Designing a minibinder for Entamoeba vacuolar ATP synthase subunit D

The target is the putative subunit D of the Entamoeba vacuolar ATP synthase, possibly just one domain of it.

Target sequence: MSDKRYTVFPTRMQLTTYKGKLVGAQRGHDLLKRKTDALNQKFKSILKKIIEEKMSMKDYMKASSFSLVSAKYTAGEFSHVVVQNVKNSTYKVKLTQENIAGVKLPVFSQSHQEIRLQDLTGLSKGGQSVANARQQYLKALDSLVKLASLQTAFLTLDTVIKITNRRVNALEHVVIPMTQATIKYIETELDESEREEFFRLKLIQNKKKKAIAIKEANKEKEQKELKAQGKLNNSKQEKPIDLIGEEDEDIIF

The starting design is a helical minibinder of 64 residues: SETEEEMLEMLDKLLDAIESGDPLADEYFEELMDFIRKNFPPDEAFFFIRLIRIMVRPLRESNR

In silico complex, binder last:
């Protein structure tokens, strides 16, 4: 429809200001567009990884549950022995950050310390099945931590992409067109003002020409009247009378 | 595992359709949603559908 513009006085200073603003807005748009494209590609990659890891975690959980049942069958009920021997957690989660296209994404990583089953006294019989169950649950925990990291990064990227897309759309559909319309308005008004000044100066020049022509015609009438009266004293040399306005003072751009 | 691989193939097809501006992208999306609802338990289906909806909304709203 019609383009909106900013309300400004049309001056040369404002024209320069808005041309600078347009260049800045165009550069900002191009930069944000490139950032959005990079973020969208990462977004797709993370989604595929989440789906794959969710499926792998399902498999690890099934294997872990089976290994626990197998261990209980072989070693008997051992949960109370484990509870009595636990002092500190050996599995810990660290939070770090990854920088993707200027966006800080949270990354969860794990750290664990090996425990020897011989340190869990009372489990000598069936210890291999308990050790196997522990390893399966460690794999499941590693997968769970990885999945949590991917989901957190996914949600963070979604928020950033939404914000960045809004800024790109605002520049593309509002700020840049309004700035362009404002520049066009200022240029049109300055050109119109210069045209009005030119016509005013030309009218003044035409009035000067008419006044000179009338003055020259009156001079010729006086000379013809003097010749008709027969006065010859000044007939030998006719010097042009100083012409007022022979030098044009109009300003032409 | 076969159902999981088929879901990933349908997702790739949907994403390619969105990037190319294929007018059938909405049909591919609904096919994928129906496939997930039929082939996965309700809690898993909800998990996948939610993530896929989050991802494709920005891509479909892009003015490119």
């Amino acid at each position: 429809m019609s383009d909106k513009r900013y309300t400004v006085f049309p001056t040369r200073m404002q024209l320069t200001t808005y041309k600078g603003k347009l260049v800045g807005a165009q550069r900002g748009h191009d930069l944000l567009k490139r950032k959005t494209d990079a973020l969208n590609q990462k977004f797709k990659s993370i989604l595929k990884k989440i789906i794959e890891e969710k499926m792998s975690m399902k498999d690890y959980m099934k294997a872990s549950s089976f290994s626990l049942v197998s261990a209980k069958y072989t070693a008997g009920e051992f949960s109370h022995v484990v509870v009595q021997n636990v002092k500190n957690s050996t599995y810990k989660v660290k939070l770090t950050q990854e920088n993707i296209a200027g966006v800080k994404l949270p990354v969860f990583s794990q750290s664990h310390q090996e425990i020897r089953l011989q340190d869990l006294t009372g489990l000598s019989k069936g210890g291999q099945s308990v050790a196997n169950a522990r390893q399966q649950y460690l794999k499941a925990l590693d997968s769970l931590v990885k999945l949590a990291s991917l989901q957190t990064a996914f949600l963070t990227l979604d928020t950033v992409i939404k914000i960045t897309n809004r800024r790109v759309n605002a520049l593309e559909h509002v700020v840049i067109p309004m700035t362009q319309a404002t520049i066009k308005y200022i240029e049109t008004e300055l050109d119109e003002s210069e045209r009005e000044e030119f016509f005013r100066l030309k009218l003044i020049q035409n009035k000067k020409k008419k006044a000179i022509a009338i003055k020259e015609a009156n001079k010729e009438k006086e000379q013809k009247e003097l010749k008709a009266q027969g006065k010859l004293n000044n007939s030998k040399q006719e010097k042009p009378i100083d012409l007022i306005g022979e030098e044009d003072e109009d300003i032409i751009f | 595992s076969e159902t999981e691989e088929e879901m990933l193939e349908m997702l790739d097809k949907l994403l390619d359709a969105i990037e190319s501006g294929d007018p059938l992208a909405d049909e591919y999306f609904e096919e994928l949603m129906d496939f997930i609802r039929k082939n996965f338990p309700p809690d898993e289906a909800f998990f996948f559908i939610r993530l896929i909806r989050i991802m494709v909304r920005p891509l479909r709203e892009s003015n490119r």

The site is helical, with a hydrophobic strip (Phe43, Leu47, Ile50, Ile51, Met55, Phe154) bordered by lysines and Asp158. The binder meets it with helices 1 and 3. Nothing here is measured: every structure and every effect on binding is a model's prediction. Each mutant is made from, and compared with, the best design so far, called the parent sequence.

1. L11F+L51F is far less likely to bind, by the model. In the parent sequence both binder leucines rest against target Leu47, and Leu51 also reaches target Phe154. The mutant cannot be placed reliably on the target. Two bulky rings may overcrowd this patch, though neither mutation can be blamed alone.

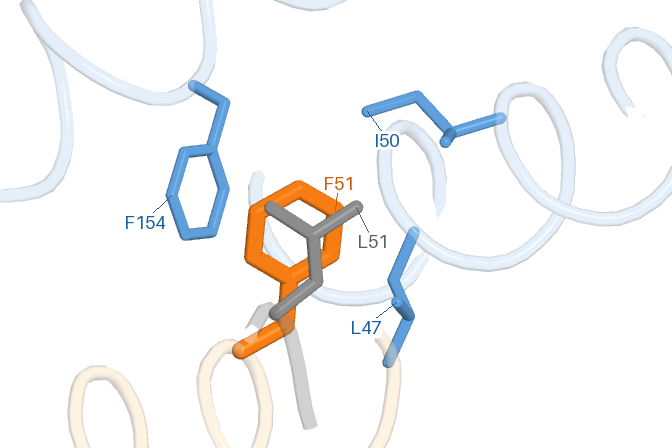
L51F beside target Leu47, Ile50 and Phe154, with the old side chain gray, the new one orange and the target's residues blue. Dashes in these pictures mark polar contacts in a single prediction; the text follows the consensus of the predictions, so the two can differ.

2. The calculation strongly disfavors I52E. Binder Ile52, in helix 3, only grazes target Leu47, yet with glutamate there no dependable complex emerges. So light a contact hardly explains the loss. The charge may be costly to bury, either beside the hydrophobic strip or within the binder itself.

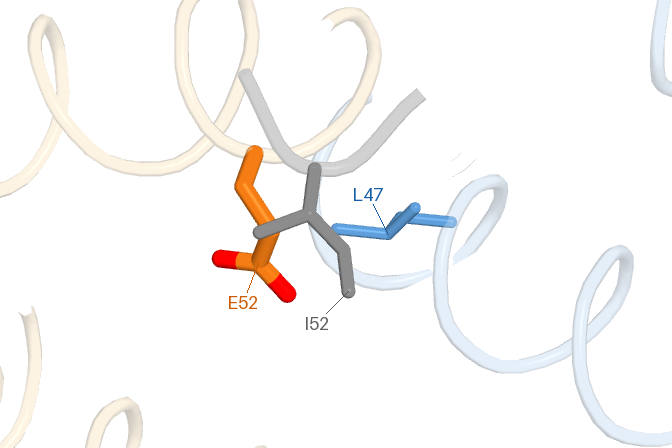
I52E next to target Leu47.

3. F48Y is about as likely to bind as the parent sequence, by the model. Phe48, in binder helix 3, lies against target Ile51 and Lys54, while tyrosine keeps only Ile51. Elsewhere, binder Glu4 gains a salt bridge to target Lys58. The added hydroxyl seems tolerated, but Phe48 stays.

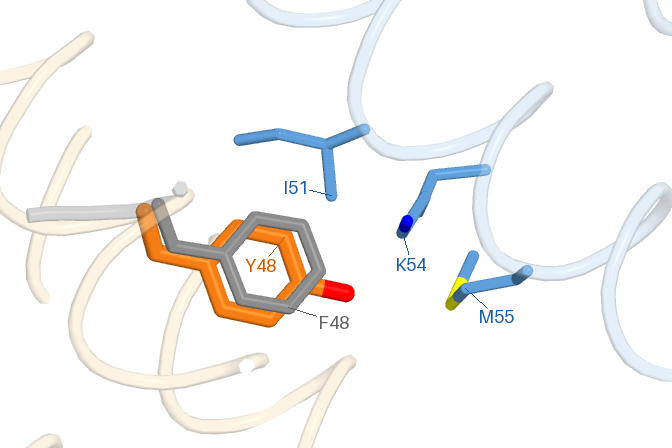
F48Y with target Ile51, Lys54 and Met55.

4. E44D+R64Q is favored by the calculation and becomes the parent sequence. In binder helix 3, Asp44 keeps the glutamate's salt bridge to target Lys58 and also nestles against that lysine, while binder Leu8 picks up target Lys48. Neither residue at the binder's terminal position 64 holds a lasting contact. The shorter acid may fit more snugly, or shedding a positive charge may suit this lysine-rich site. The pair cannot separate these explanations.

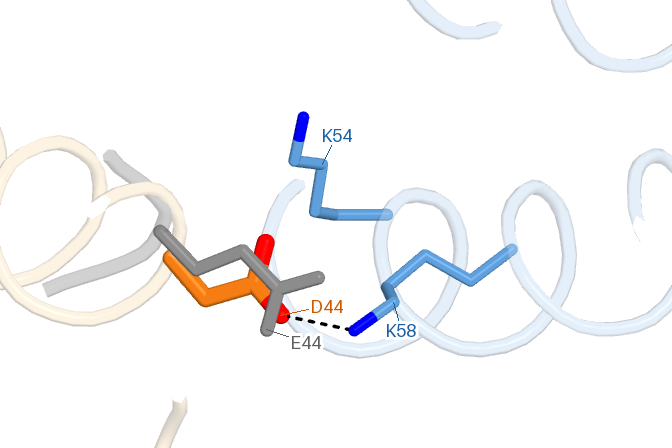
E44D near target Lys54 and Lys58.

5. With E19G+L59M, the model finds binding about as likely as before. Glycine in binder helix 1 gives up Glu19's salt bridge to target Lys44, and methionine in helix 3 touches target Asn40 just as leucine does. The bridge may be worth little, as is common for exposed ion pairs. Neither mutation is kept.

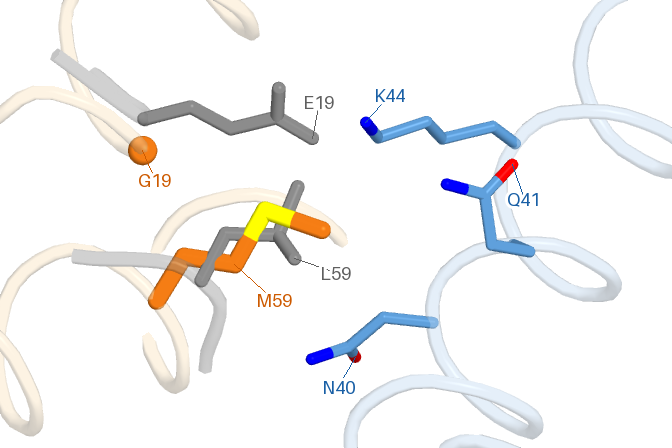
L59M and E19G with target Asn40, Gln41 and Lys44.

6. The calculation neither favors nor disfavors M55L+L59F, so the parent sequence stands. Binder Met55 spans target Phe43, Lys44, Leu47 and Phe154, and the shorter leucine keeps all but Phe154. Binder Phe59 loses touch with target Asn40, and binder Leu11 with target Leu47. Enough hydrophobic contact apparently survives to absorb these losses.

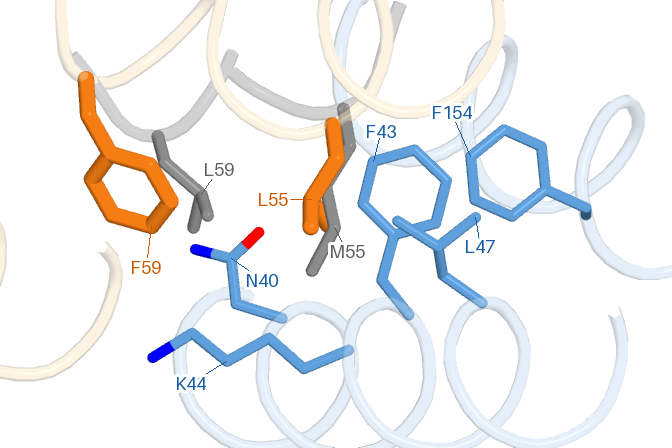
M55L and L59F with target Asn40, Phe43, Lys44, Leu47 and Phe154.

7. E19Q leaves the modelled likelihood of binding essentially unchanged and is not kept. The neutral amide loses the bridge to target Lys44, which binder Asp12 now takes up. Binder Leu8 slips off target Ile51, and binder Met55 off target Lys44. Glu19 looks dispensable, perhaps because another acid can stand in.

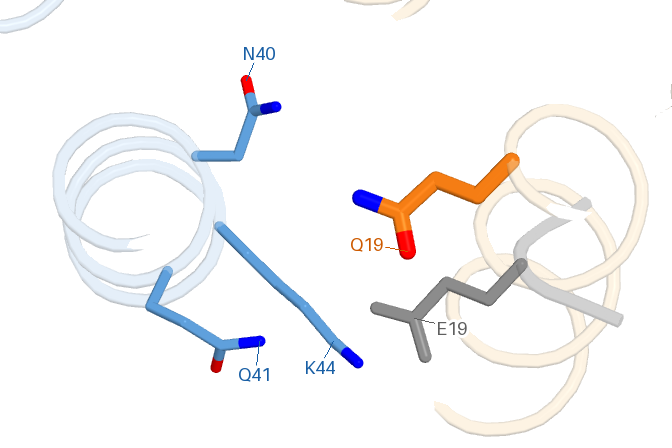
E19Q near target Asn40, Gln41 and Lys44.

8. F40L is more likely to bind, by the model, and is carried forward. This binder loop position leans on target Met55 both before and after. The only new feature is that binder Glu4 comes near target Glu52, a like-charge pairing, so the contacts do not explain the gain. Leucine may simply sit more comfortably against the methionine than a flat ring does.

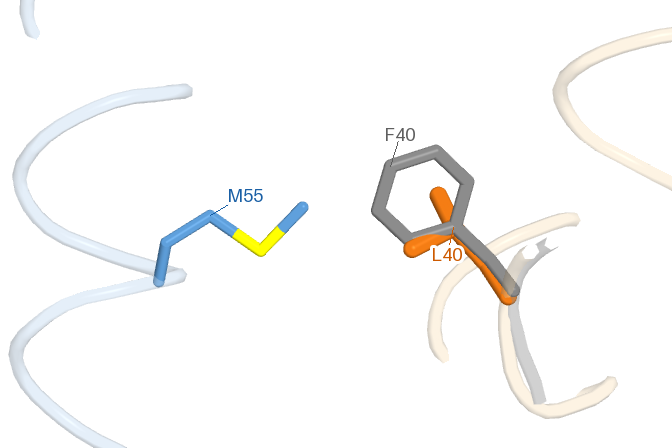
F40L beside target Met55.

9. P41S makes no real difference to the calculation. Pro41, in the same binder loop, just brushes target Lys58, and serine has no persistent partner. Proline stays, although its rigidity seems unnecessary.

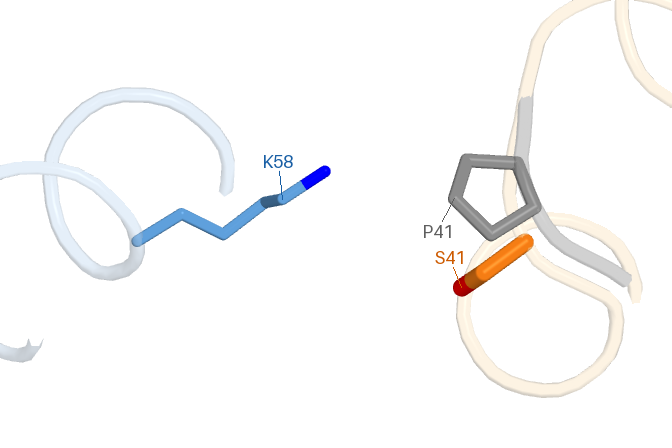
P41S near target Lys58.

10. L51Q+I52F is disfavored by the calculation. Binder Leu51 sits among target Leu47, Ile50 and Phe154, and glutamine trades all of these for a hydrogen bond to target Gln151. Binder Phe52 presses on target Leu47 and Ile51, where isoleucine only skims Leu47. Binder Pro58 gains target Phe43, Ile161 and a backbone hydrogen bond to Asn165, but binder Leu40, Phe47 and Met55 lose target Met55, Gln151 and Lys44, respectively. A polar group in the hydrophobic center is a plausible cost, though the new ring may also contribute.

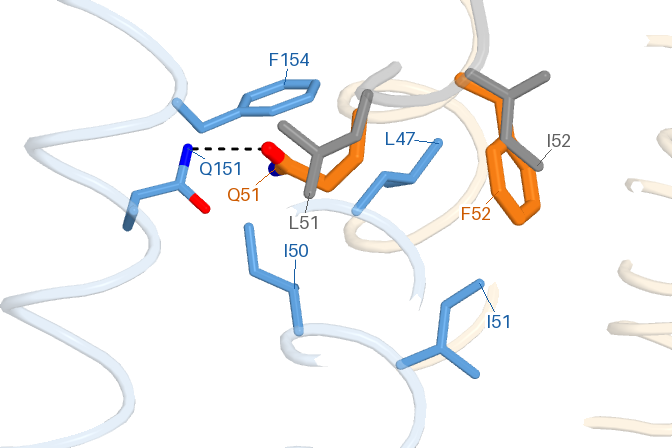
L51Q and I52F with target Leu47, Ile50, Ile51, Gln151 and Phe154.

11. By the model, L8F+L59Y is much less likely to bind. In the parent sequence, binder Leu8 lies against target Lys48, Ile51 and Glu52, and binder Leu59 lightly meets target Asn40. The mutant docks differently, with Phe8 against target Gly24 and Arg27, and Tyr59 glancing off target Leu39, Ala101 and Thr164. Added bulk may spoil the original fit, but which ring matters is unclear, particularly as phenylalanine at 59 is tolerated alongside M55L.

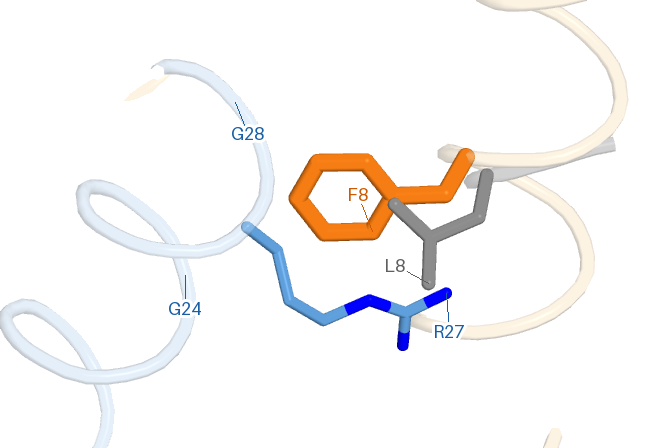
L8F with target Gly24, Arg27 and Gly28, the old binder overlaid on the new pose.

12. The calculation favors P58R, which becomes the parent sequence. Proline, late in binder helix 3, makes only faint contact with target Asp158 and Asn165. Arginine lies along target Phe43, Asp158, Ile161 and Lys162 and forms a salt bridge to Asp158. It brings its charge near Lys162, but binder Arg57 loses its own like-charge approach to that lysine. Binder Leu59 settles against target Asn40 and Lys44, and binder Ser62 hydrogen bonds to Asn40. Arginine's long stem and charged tip seem well matched to this mixed surface, and removing proline may also steady the helix.

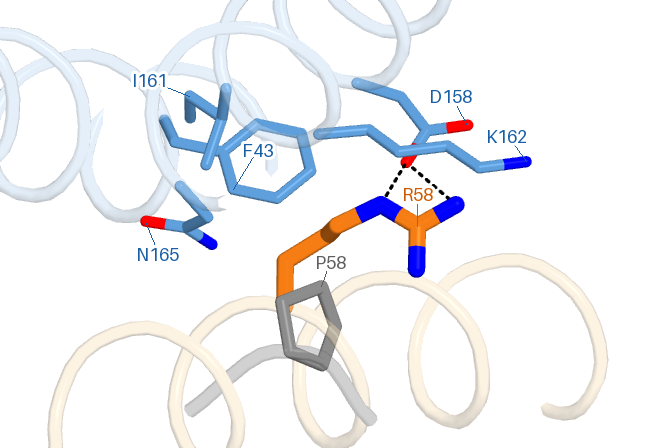
P58R with target Phe43, Asp158, Ile161, Lys162 and Asn165.

13. L8H is neither more nor less likely to bind, by the model, and leucine stays. Histidine in binder helix 1 keeps target Lys48 and Ile51 but lets go of Glu52. This position evidently accepts a small polar ring, so L8F+L59Y does not show that every ring is excluded here.

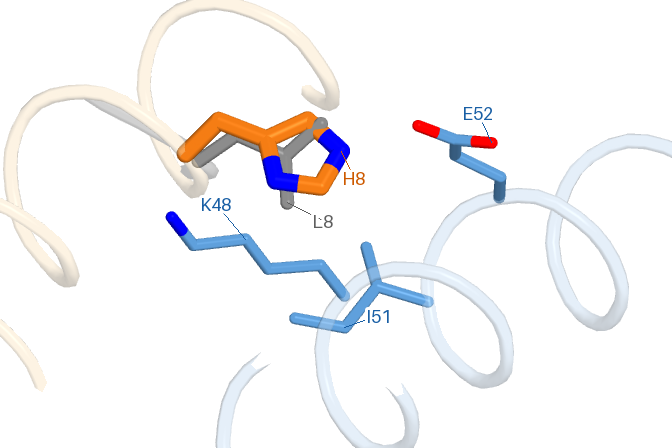
L8H beside target Lys48, Ile51 and Glu52.

14. For M55V, the calculation shows no clear preference, and methionine is retained. Binder Val55 holds target Phe43, Leu47 and Phe154 while losing Lys44. Binder Glu19, Ile52 and Ile54 gain contact with target Lys44, Leu47 and Phe43, respectively, so the neighbors appear to compensate for the smaller side chain.

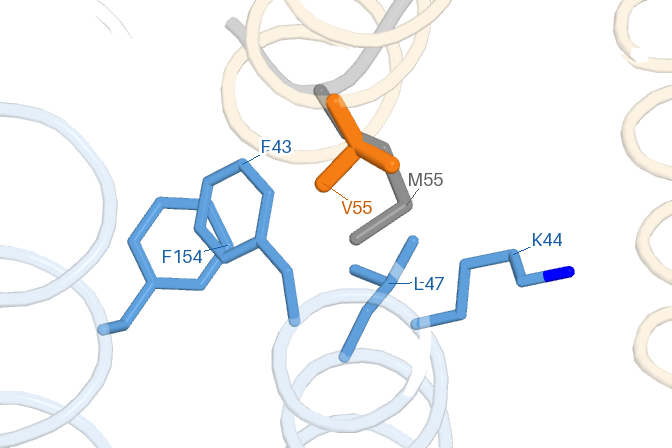
M55V with target Phe43, Lys44, Leu47 and Phe154.

15. I54R comes out level with the parent sequence in the calculation and is set aside. Ile54, in binder helix 3, rests against target Phe154 and Asp158, and arginine exchanges that packing for a salt bridge to Asp158. Binder Arg58 adds a hydrogen bond to the same aspartate's backbone. The polar gains may merely offset the lost packing.

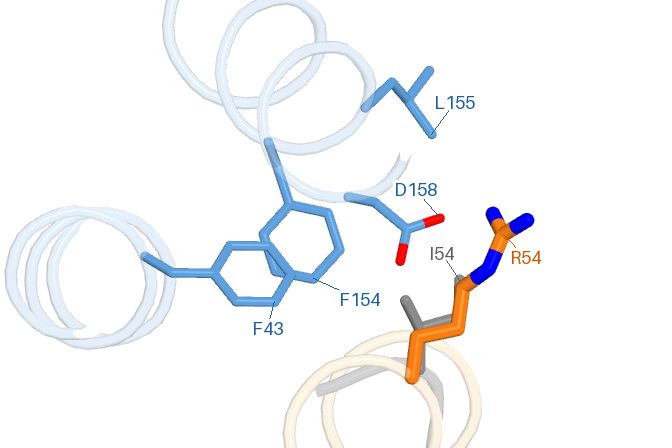
I54R with target Phe43, Phe154, Leu155 and Asp158.

16. By the model, E4V is about equally likely to bind, so Glu4 remains. Valine, early in binder helix 1, keeps contact with target Glu52 and Met55 and removes the like-charge pairing with Glu52. That repulsion is probably mild, perhaps screened by water.

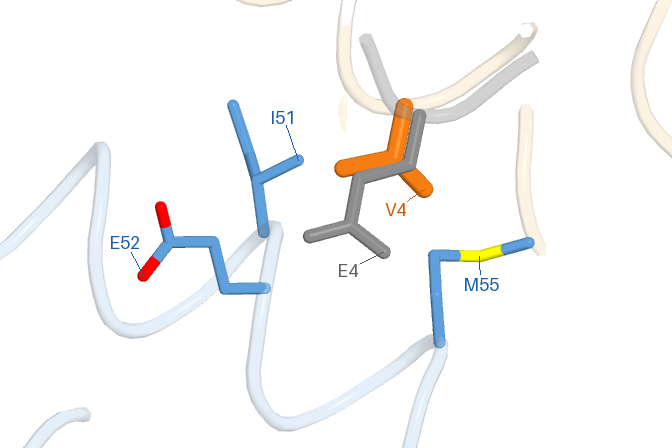
E4V near target Ile51, Glu52 and Met55.

17. P41S, now on the parent sequence carrying Arg58, is neither favored nor disfavored by the calculation. Serine again drops the binder proline's slight contact with target Lys58, which appears to matter little in either background. It is not kept.

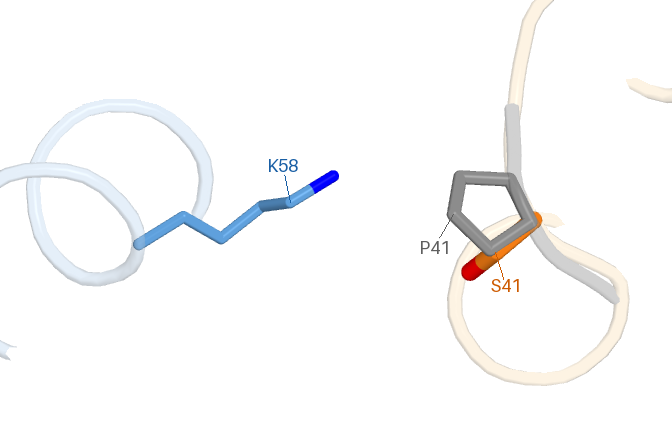
P41S close to target Lys58.

The best design overall comes from mutant 12 and carries F40L+E44D+P58R+R64Q. By the model, it is far more likely to bind than the starting design, and its interface is predicted with confidence.

Final sequence: SETEEEMLEMLDKLLDAIESGDPLADEYFEELMDFIRKNLPPDDAFFFIRLIRIMVRRLRESNQ

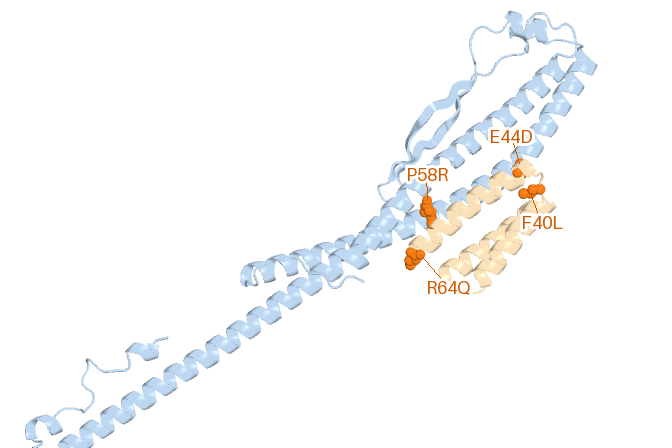
The whole final complex, with the target pale blue, the binder pale orange and the side chains that differ from the start as orange spheres.

The predictions favor a binder that covers the target's hydrophobic strip with nonpolar side chains. Binder Leu11, Leu51 and Met55 surround target Leu47, while binder Met7, Leu8 and Phe48 cover target Ile51, and binder Phe47 meets target Ile50. Binder position 55 also accepts valine, and position 40 does better with leucine than phenylalanine against target Met55.

Around the strip, the predictions favor arginine at binder position 58, reaching target Asp158, and aspartate at 44, facing target Lys58, the latter tested only together with Gln64. The binder's acids at 4 and 19 and its proline at 41 look replaceable, and an extra arginine at 54 brings no predicted gain. They argue against glutamate at binder position 52, against glutamine at 51 combined with phenylalanine at 52, and against paired large aromatics at 11 and 51 or at 8 and 59.